The binder covered a broad, largely hydrophobic surface of an esterase from Treponema, made up of the exposed edge of a beta strand and the helices and loops around it. The target sequence may represent only one domain of the enzyme. All structures were modelled, and each change was judged by computing the quality of the interface, with no laboratory measurement.

Target: MKKLTILMMPIFTCVLSCTSAETKMTTLLQNYTVTTAIPKAYFSTAAKQGTVHLIEYATYDYTQAARPAITKKAYVYLPYGYNADDIKGYNTLFYMHGWTGIAGELFTIGNGFIKNMFDVMIEKGDIQPLIIVAATFDNDNAPQDFSRSVDELGIFHHDFRNASRVFKLPIK

Starting 74-residue minibinder: GLLEAKRFAAQYFIDNYPATLDKSYDLILIKEDYTDEDGNEYVVLHVQIVDADTGEVLEEFYILLYDKNDPDYR

Predicted structure:
Amino acid sequence: MKKLTILMMPIFTCVLSCTSAETKMTTLLQNYTVTTAIPKAYFSTAAKQGTVHLIEYATYDYTQAARPAITKKAYVYLPYGYNADDIKGYNTLFYMHGWTGIAGELFTIGNGFIKNMFDVMIEKGDIQPLIIVAATFDNDNAPQDFSRSVDELGIFHHDFRNASRVFKLPIK
Amino acid sequence: GLLEAKRFAAQYFIDNYPATLDKSYDLILIKEDYTDEDGNEYVVLHVQIVDADTGEVLEEFYILLYDKNDPDYR
Repeated sequence: MKKLTILMMPIFTCVLSCTSAETKMTTLLQNYTVTTAIPKAYFSTAAKQGTVHLIEYATYDYTQAARPAITKKAYVYLPYGYNADDIKGYNTLFYMHGWTGIAGELFTIGNGFIKNMFDVMIEKGDIQPLIIVAATFDNDNAPQDFSRSVDELGIFHHDFRNASRVFKLPIK
Repeated sequence: GLLEAKRFAAQYFIDNYPATLDKSYDLILIKEDYTDEDGNEYVVLHVQIVDADTGEVLEEFYILLYDKNDPDYR
């Protein structure tokens, strides 16, 4: 088993906030049985599975001052039983891949294990259903420019929450 | 590893920030390089929990993936 080490956020301007966050993390570790091993049950295939969708959406190339219009791709996992009419019924996980990664790596590279893990966790009731969205910082003008990873995820997150009309799937 | 860190972050998120009819949250996961105040370099999973309506960062932390100063850490 591999050990997880959690680093507290360095908050230089909020001493009381840092103390509070440190106390919460200590309480979390006391209240959880922390295990780094993934339960063997999560390697089985769920009978009730979510779906993964490759979507295209209109956006802008923020690496250029003119901000020309471009199309980008993202992967969306929708949980089993997803109902687009549920207002604010779903938390959403936003993922940005690392250097040399790709947008769909959570669901499509290797063995599809991460999709299967979430399917099983939801089916067993270990977590409530959630949406997972995997974006990319790649574009034709700045391929694999990892220095823009954080900025591009922020742009995507904003676009997802404020411009659902630009996505082709009914995503809340 | 990276897989275990993602699982922990997802489990922590759902246990502490369950969605309701009135409120939902976003979990943001970013694999990053991180340098501490002493200049030690790491690869981390940067975790942010955000209010889905306002965009406010409610909580954030880092999970160590690789310590570049310790080649035995994997």

In the starting model, the binder's first strand, from Y25 to L29, paired backbone to backbone with target T92, F94 and M96. Its helix rested L3 against target I38, F113 and I114, and a loop joined helix to strand. Every change below was made in the binder.

## Mutant 1: D26->E

D26->E ranked far worse than the starting design. In the first strand, the aspartate lay against target F94, hydrogen-bonded to H157 and formed a salt bridge with R161. Glutamate has the same charge with an extra methylene, yet the mutant could not be placed reliably on the target. Side-chain length may have mattered here.

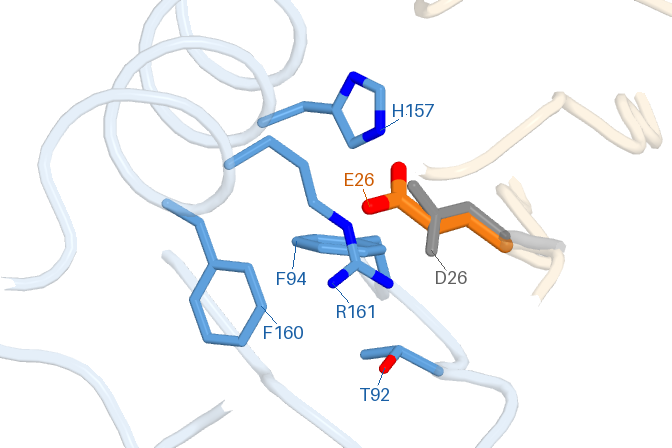
D26->E, overlaid on the earlier pose near target F94, H157 and R161, with the old side chain gray, the new one orange and target residues blue. Only one of the repeated predictions is pictured each time, with dashes for its possible hydrogen bonds; only those that persist from model to model count as bonds in the text.

## Mutant 2: L21->P

With L21->P, computed binding went up sharply. This loop leucine only grazed target I87 and K88, and proline was similarly peripheral beside K88 and G89. The pose shifted, however: binder L3, E4 and R7 gained contacts with target M117, I38 and Y42, respectively, while binder F8 and Y62 lost contacts near the target's N-terminus. Proline restricts the backbone, so it may have shaped the loop in a way that seated the helix better. This mutant became the running best.

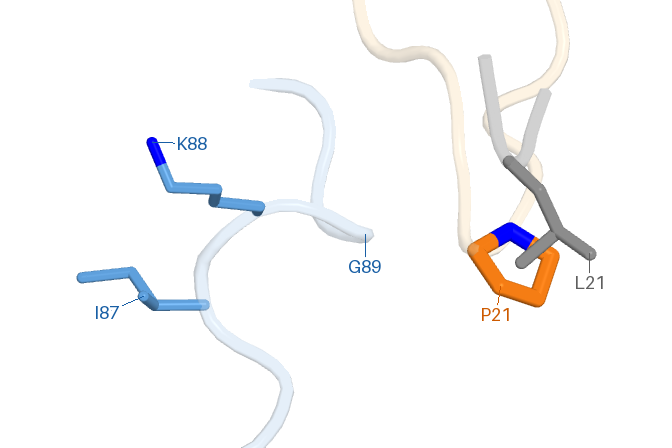
L21->P beside target I87, K88 and G89.

## Mutant 3: D26->E

D26->E, now combined with P21, was strongly disfavored by the calculation. Glutamate kept the contact with target F94, the hydrogen bond to H157 and the salt bridge to R161, but no longer nestled against H157, and the pose moved. Both tests suggest that the shorter aspartate fitted this site better, even when the same polar bonds could form.

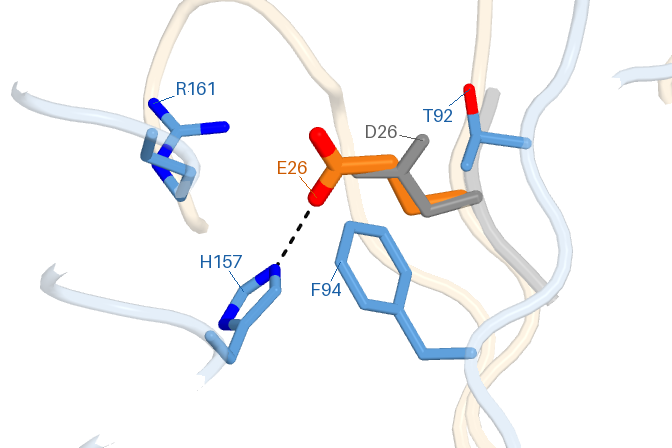
D26->E with target T92, F94, H157 and R161.

## Mutant 4: F13->L

F13->L was predicted to be neutral. Both side chains lay against target N91 from the binder's helix, so an aromatic ring appeared unnecessary. Binder A19 and F61 lost contacts with target N91 and L28, respectively, at no evident cost. The running best kept F13.

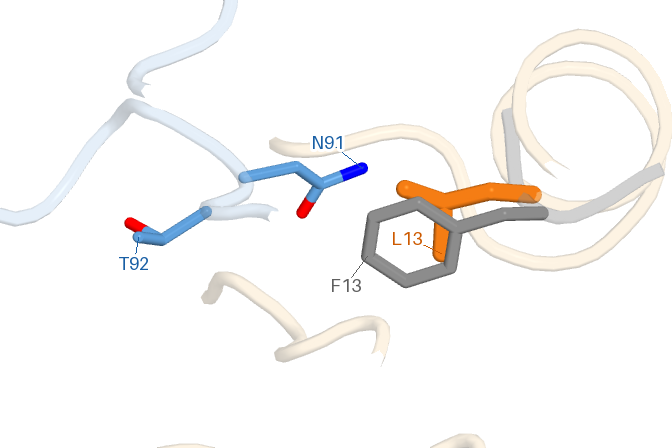
F13->L next to target N91 and T92.

## Mutant 5: K23->Y

By the score, K23->Y was far inferior to the running best. Lysine and tyrosine alike made only glancing contact with target K88 from the binder's loop, so the contacts did not explain the drop.

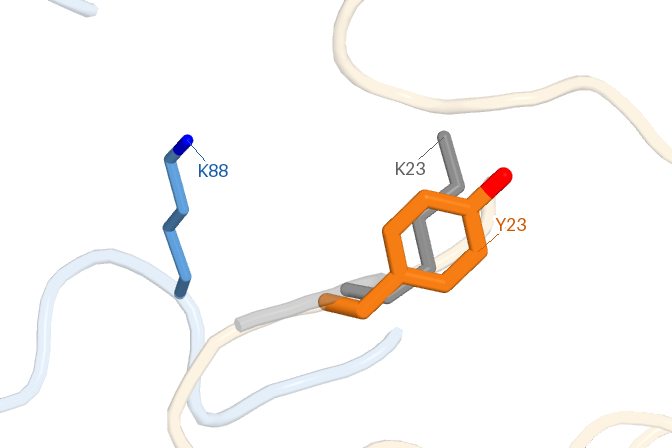
K23->Y near target K88.

## Mutant 6: A19->G

Computed binding fell steeply with A19->G. The loop alanine had rested on target N91 while its backbone hydrogen-bonded to Q128, and the glycine version gave no trustworthy pose. Glycine removes the methyl group and frees the backbone, which may have loosened this attachment.

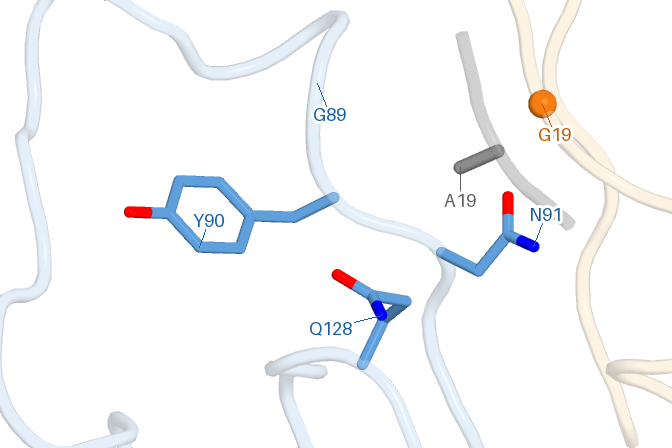
A19->G among target G89, Y90, N91 and Q128.

## Mutant 7: K23->N

K23->N was predicted to be highly deleterious. Asparagine, like lysine, scarcely reached target K88, and neighboring binder S24 lost its hydrogen bond to the K88 backbone. That loss was not seen with tyrosine, so it could not account for both results. Lysine's charge or its influence on the loop may have mattered.

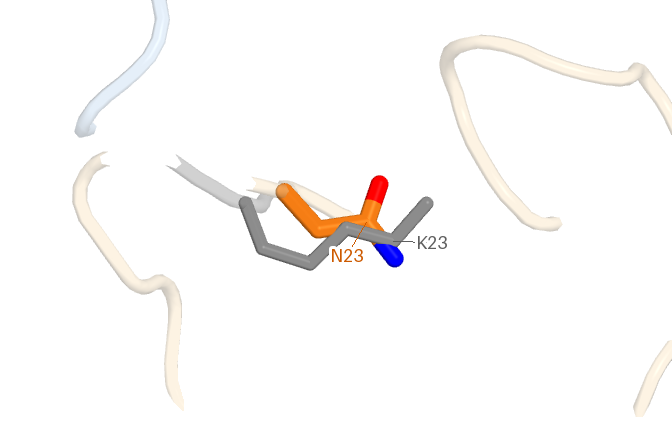
K23->N, with no target residue close enough to draw.

## Mutant 8: F61->A

F61->A ranked about level with the running best and was not kept. From the binder's third strand, phenylalanine touched target K24 and L28, whereas alanine reached only L28. The large ring apparently added little.

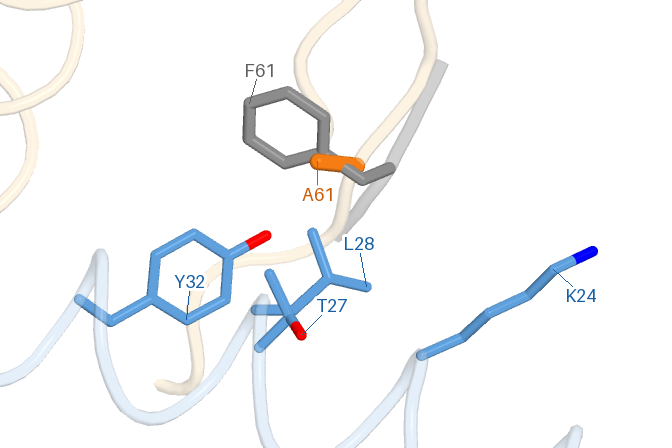
F61->A facing target K24, T27, L28 and Y32.

## Mutant 9: P18->K

The calculation disfavored P18->K. Either residue only brushed target N91 and Q128 from the loop, but the pose shifted. Binder L3 lost target F113 and M117, and binder E4 lost I38. A long, positive side chain here may have unsettled the helix indirectly.

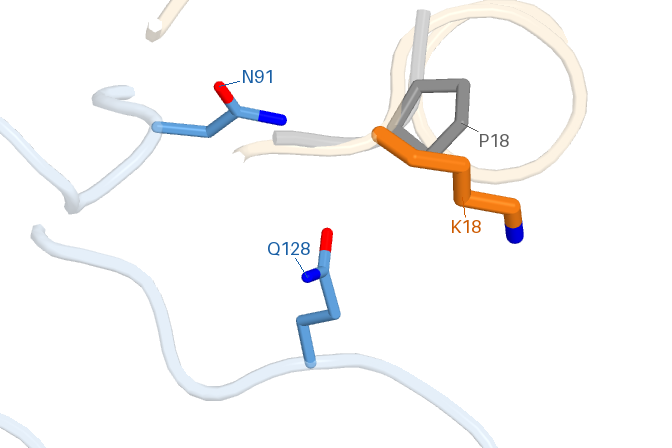
P18->K beside target N91 and Q128.

## Mutant 10: E32->K

Computed binding was essentially unchanged by E32->K. The glutamate, in the first strand, lay against target V150, while lysine found no consistent partner. As the pose moved, binder K31 lost target G98, and binder F61 traded target L28 for M8. Tolerance of a charge reversal suggested a minor role for this position, and E32 stayed.

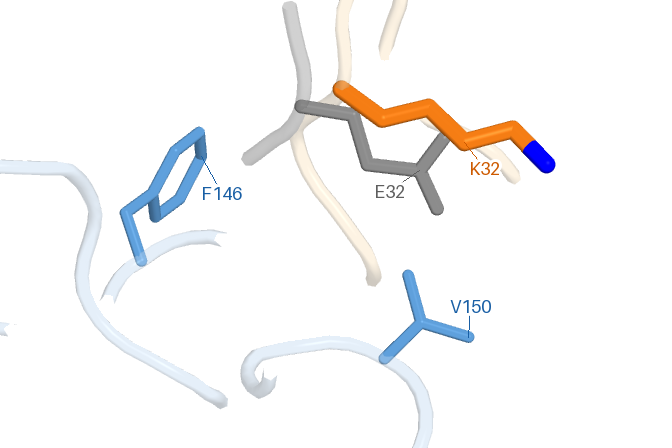
E32->K near target F146 and V150.

## Mutant 11: I14->S

I14->S was predicted to be beneficial. The isoleucine in the binder's helix had leaned on target I127 and Q128. Serine kept the I127 contact and added a hydrogen bond to the Q128 backbone, suggesting that a small hydroxyl suited this loop better than hydrophobic bulk. The gain came despite a pose shift that separated binder L29 from target M96 and binder K31 from target G98. S14 joined P21 in the running best.

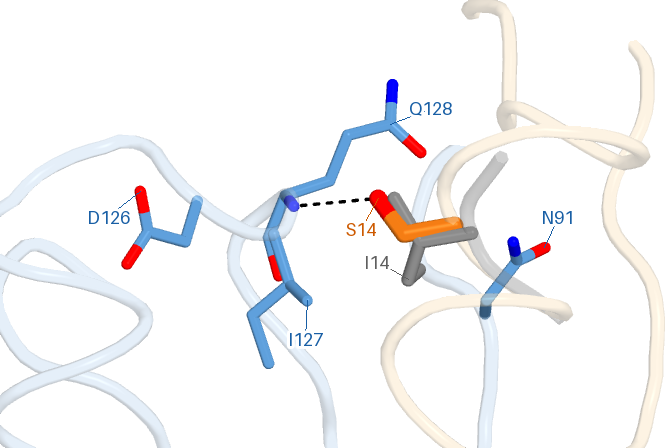
I14->S with target N91, D126, I127 and Q128.

## Mutant 12: F8->Y

The calculation showed no clear preference for F8->Y. The helix phenylalanine touched target Y32, and in a shifted pose tyrosine touched V34 instead. The added hydroxyl made no hydrogen bond to the target, and F8 was retained.

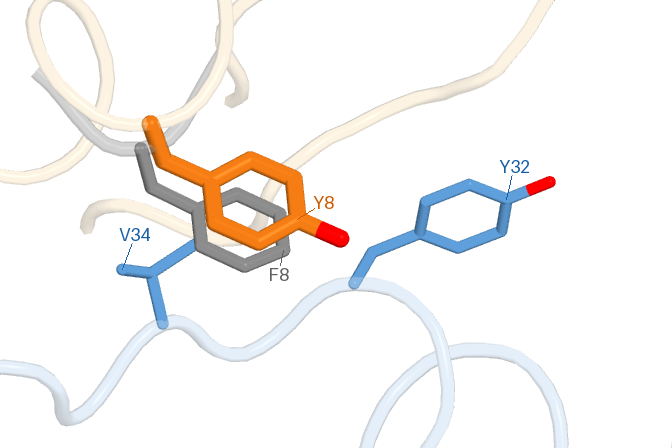
F8->Y beside target Y32 and V34.

## Mutant 13: P18->D

P18->D ranked much the same as the running best. Where the loop proline had skimmed target N91 and Q128, aspartate hydrogen-bonded to Q128. The pose adjusted, and the backbones of binder S14 and Y17 also bonded to Q128, without a net predicted gain. Proline was therefore replaceable, which hints that the earlier penalty was specific to lysine. The change was not carried forward.

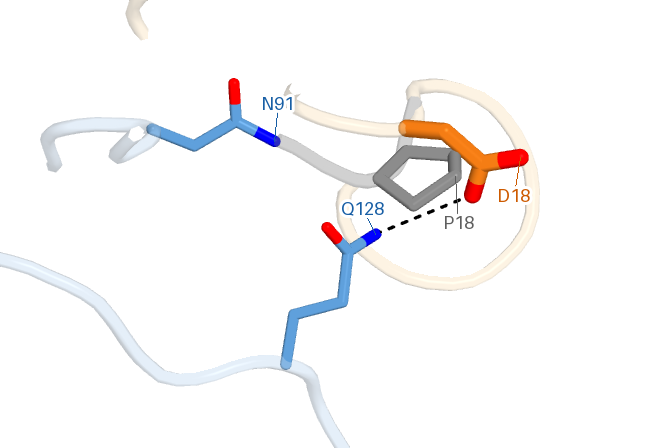
P18->D next to target N91 and Q128.

## Mutant 14: E32->A

E32->A was neutral by the score and was left out. By now the glutamate was only just in reach of target V150, and alanine made no lasting contact in a shifted pose. As with lysine, this end of the strand seemed indifferent to charge.

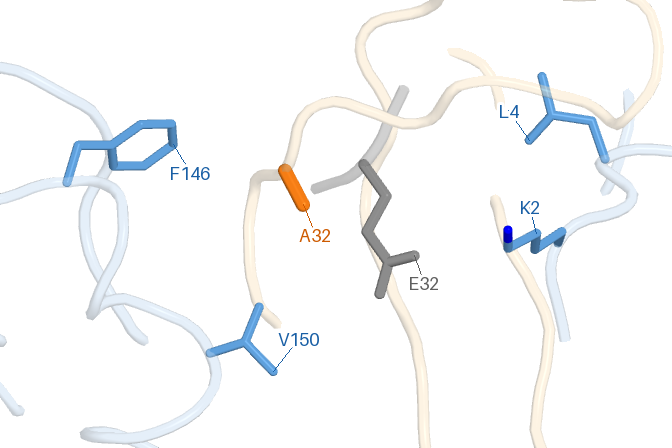
E32->A with target K2, L4, F146 and V150.

## Mutant 15: L29->V

L29->V left computed binding about where it was. Leucine touched target L93 and paired with the F94 backbone. Valine, which favors strands, kept both, reached Y95 and restored the backbone bond to M96 as the pose shifted. The extra contacts did not improve the ranking, so L29 remained.

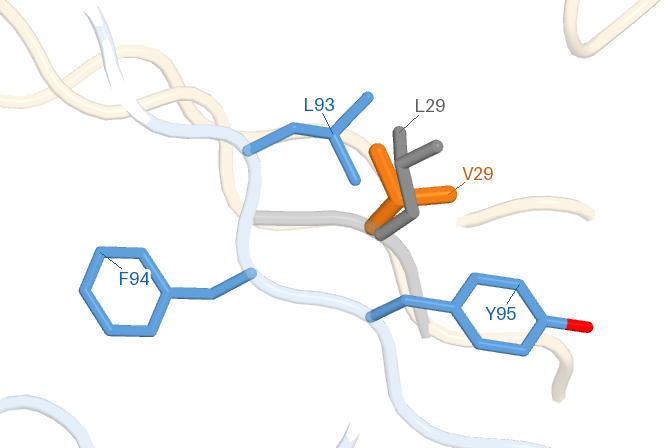
L29->V, with the old binder overlaid on the new pose, beside target L93, F94 and Y95.

## What the predictions favor

The best design was mutant 11, carrying L21->P and I14->S. It ranked far better than the start, with a confidently predicted interface.

Final sequence: GLLEAKRFAAQYFSDNYPATPDKSYDLILIKEDYTDEDGNEYVVLHVQIVDADTGEVLEEFYILLYDKNDPDYR

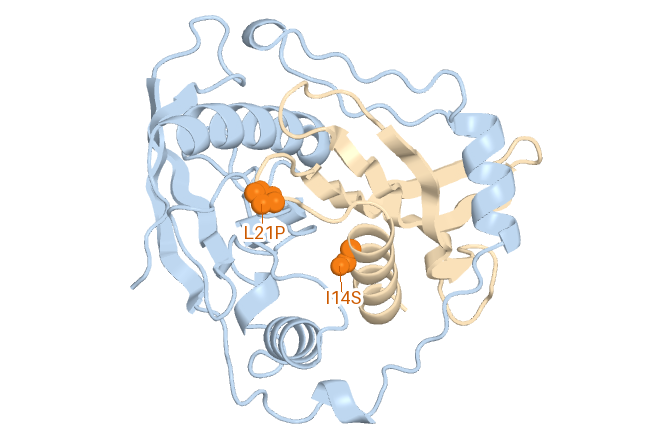
The final complex, with the target pale blue, the binder pale orange and the changed side chains as orange spheres.

The predictions favored a binder strand paired with target T92 and F94, with hydrophobic L27 to I30 covering target L93, V150 and L153. On the binder's helix, L3 and R7 covered the patch around target I38 and M117. Of these side chains, only L29 was varied. The strand also called for a short acid, D26, facing target H157 and R161.

Around the target's N91 and Q128, the calculation preferred a small hydroxyl at binder position 14, alanine at 19, proline at 21 and lysine at 23. The last two hardly touched the target, so sparse contact did not make a position safe to change. Binder positions 8, 13, 29, 32 and 61 tolerated the substitutions tried. The predictions advised against glutamate at 26, glycine at 19, lysine at 18, and tyrosine or asparagine at 23.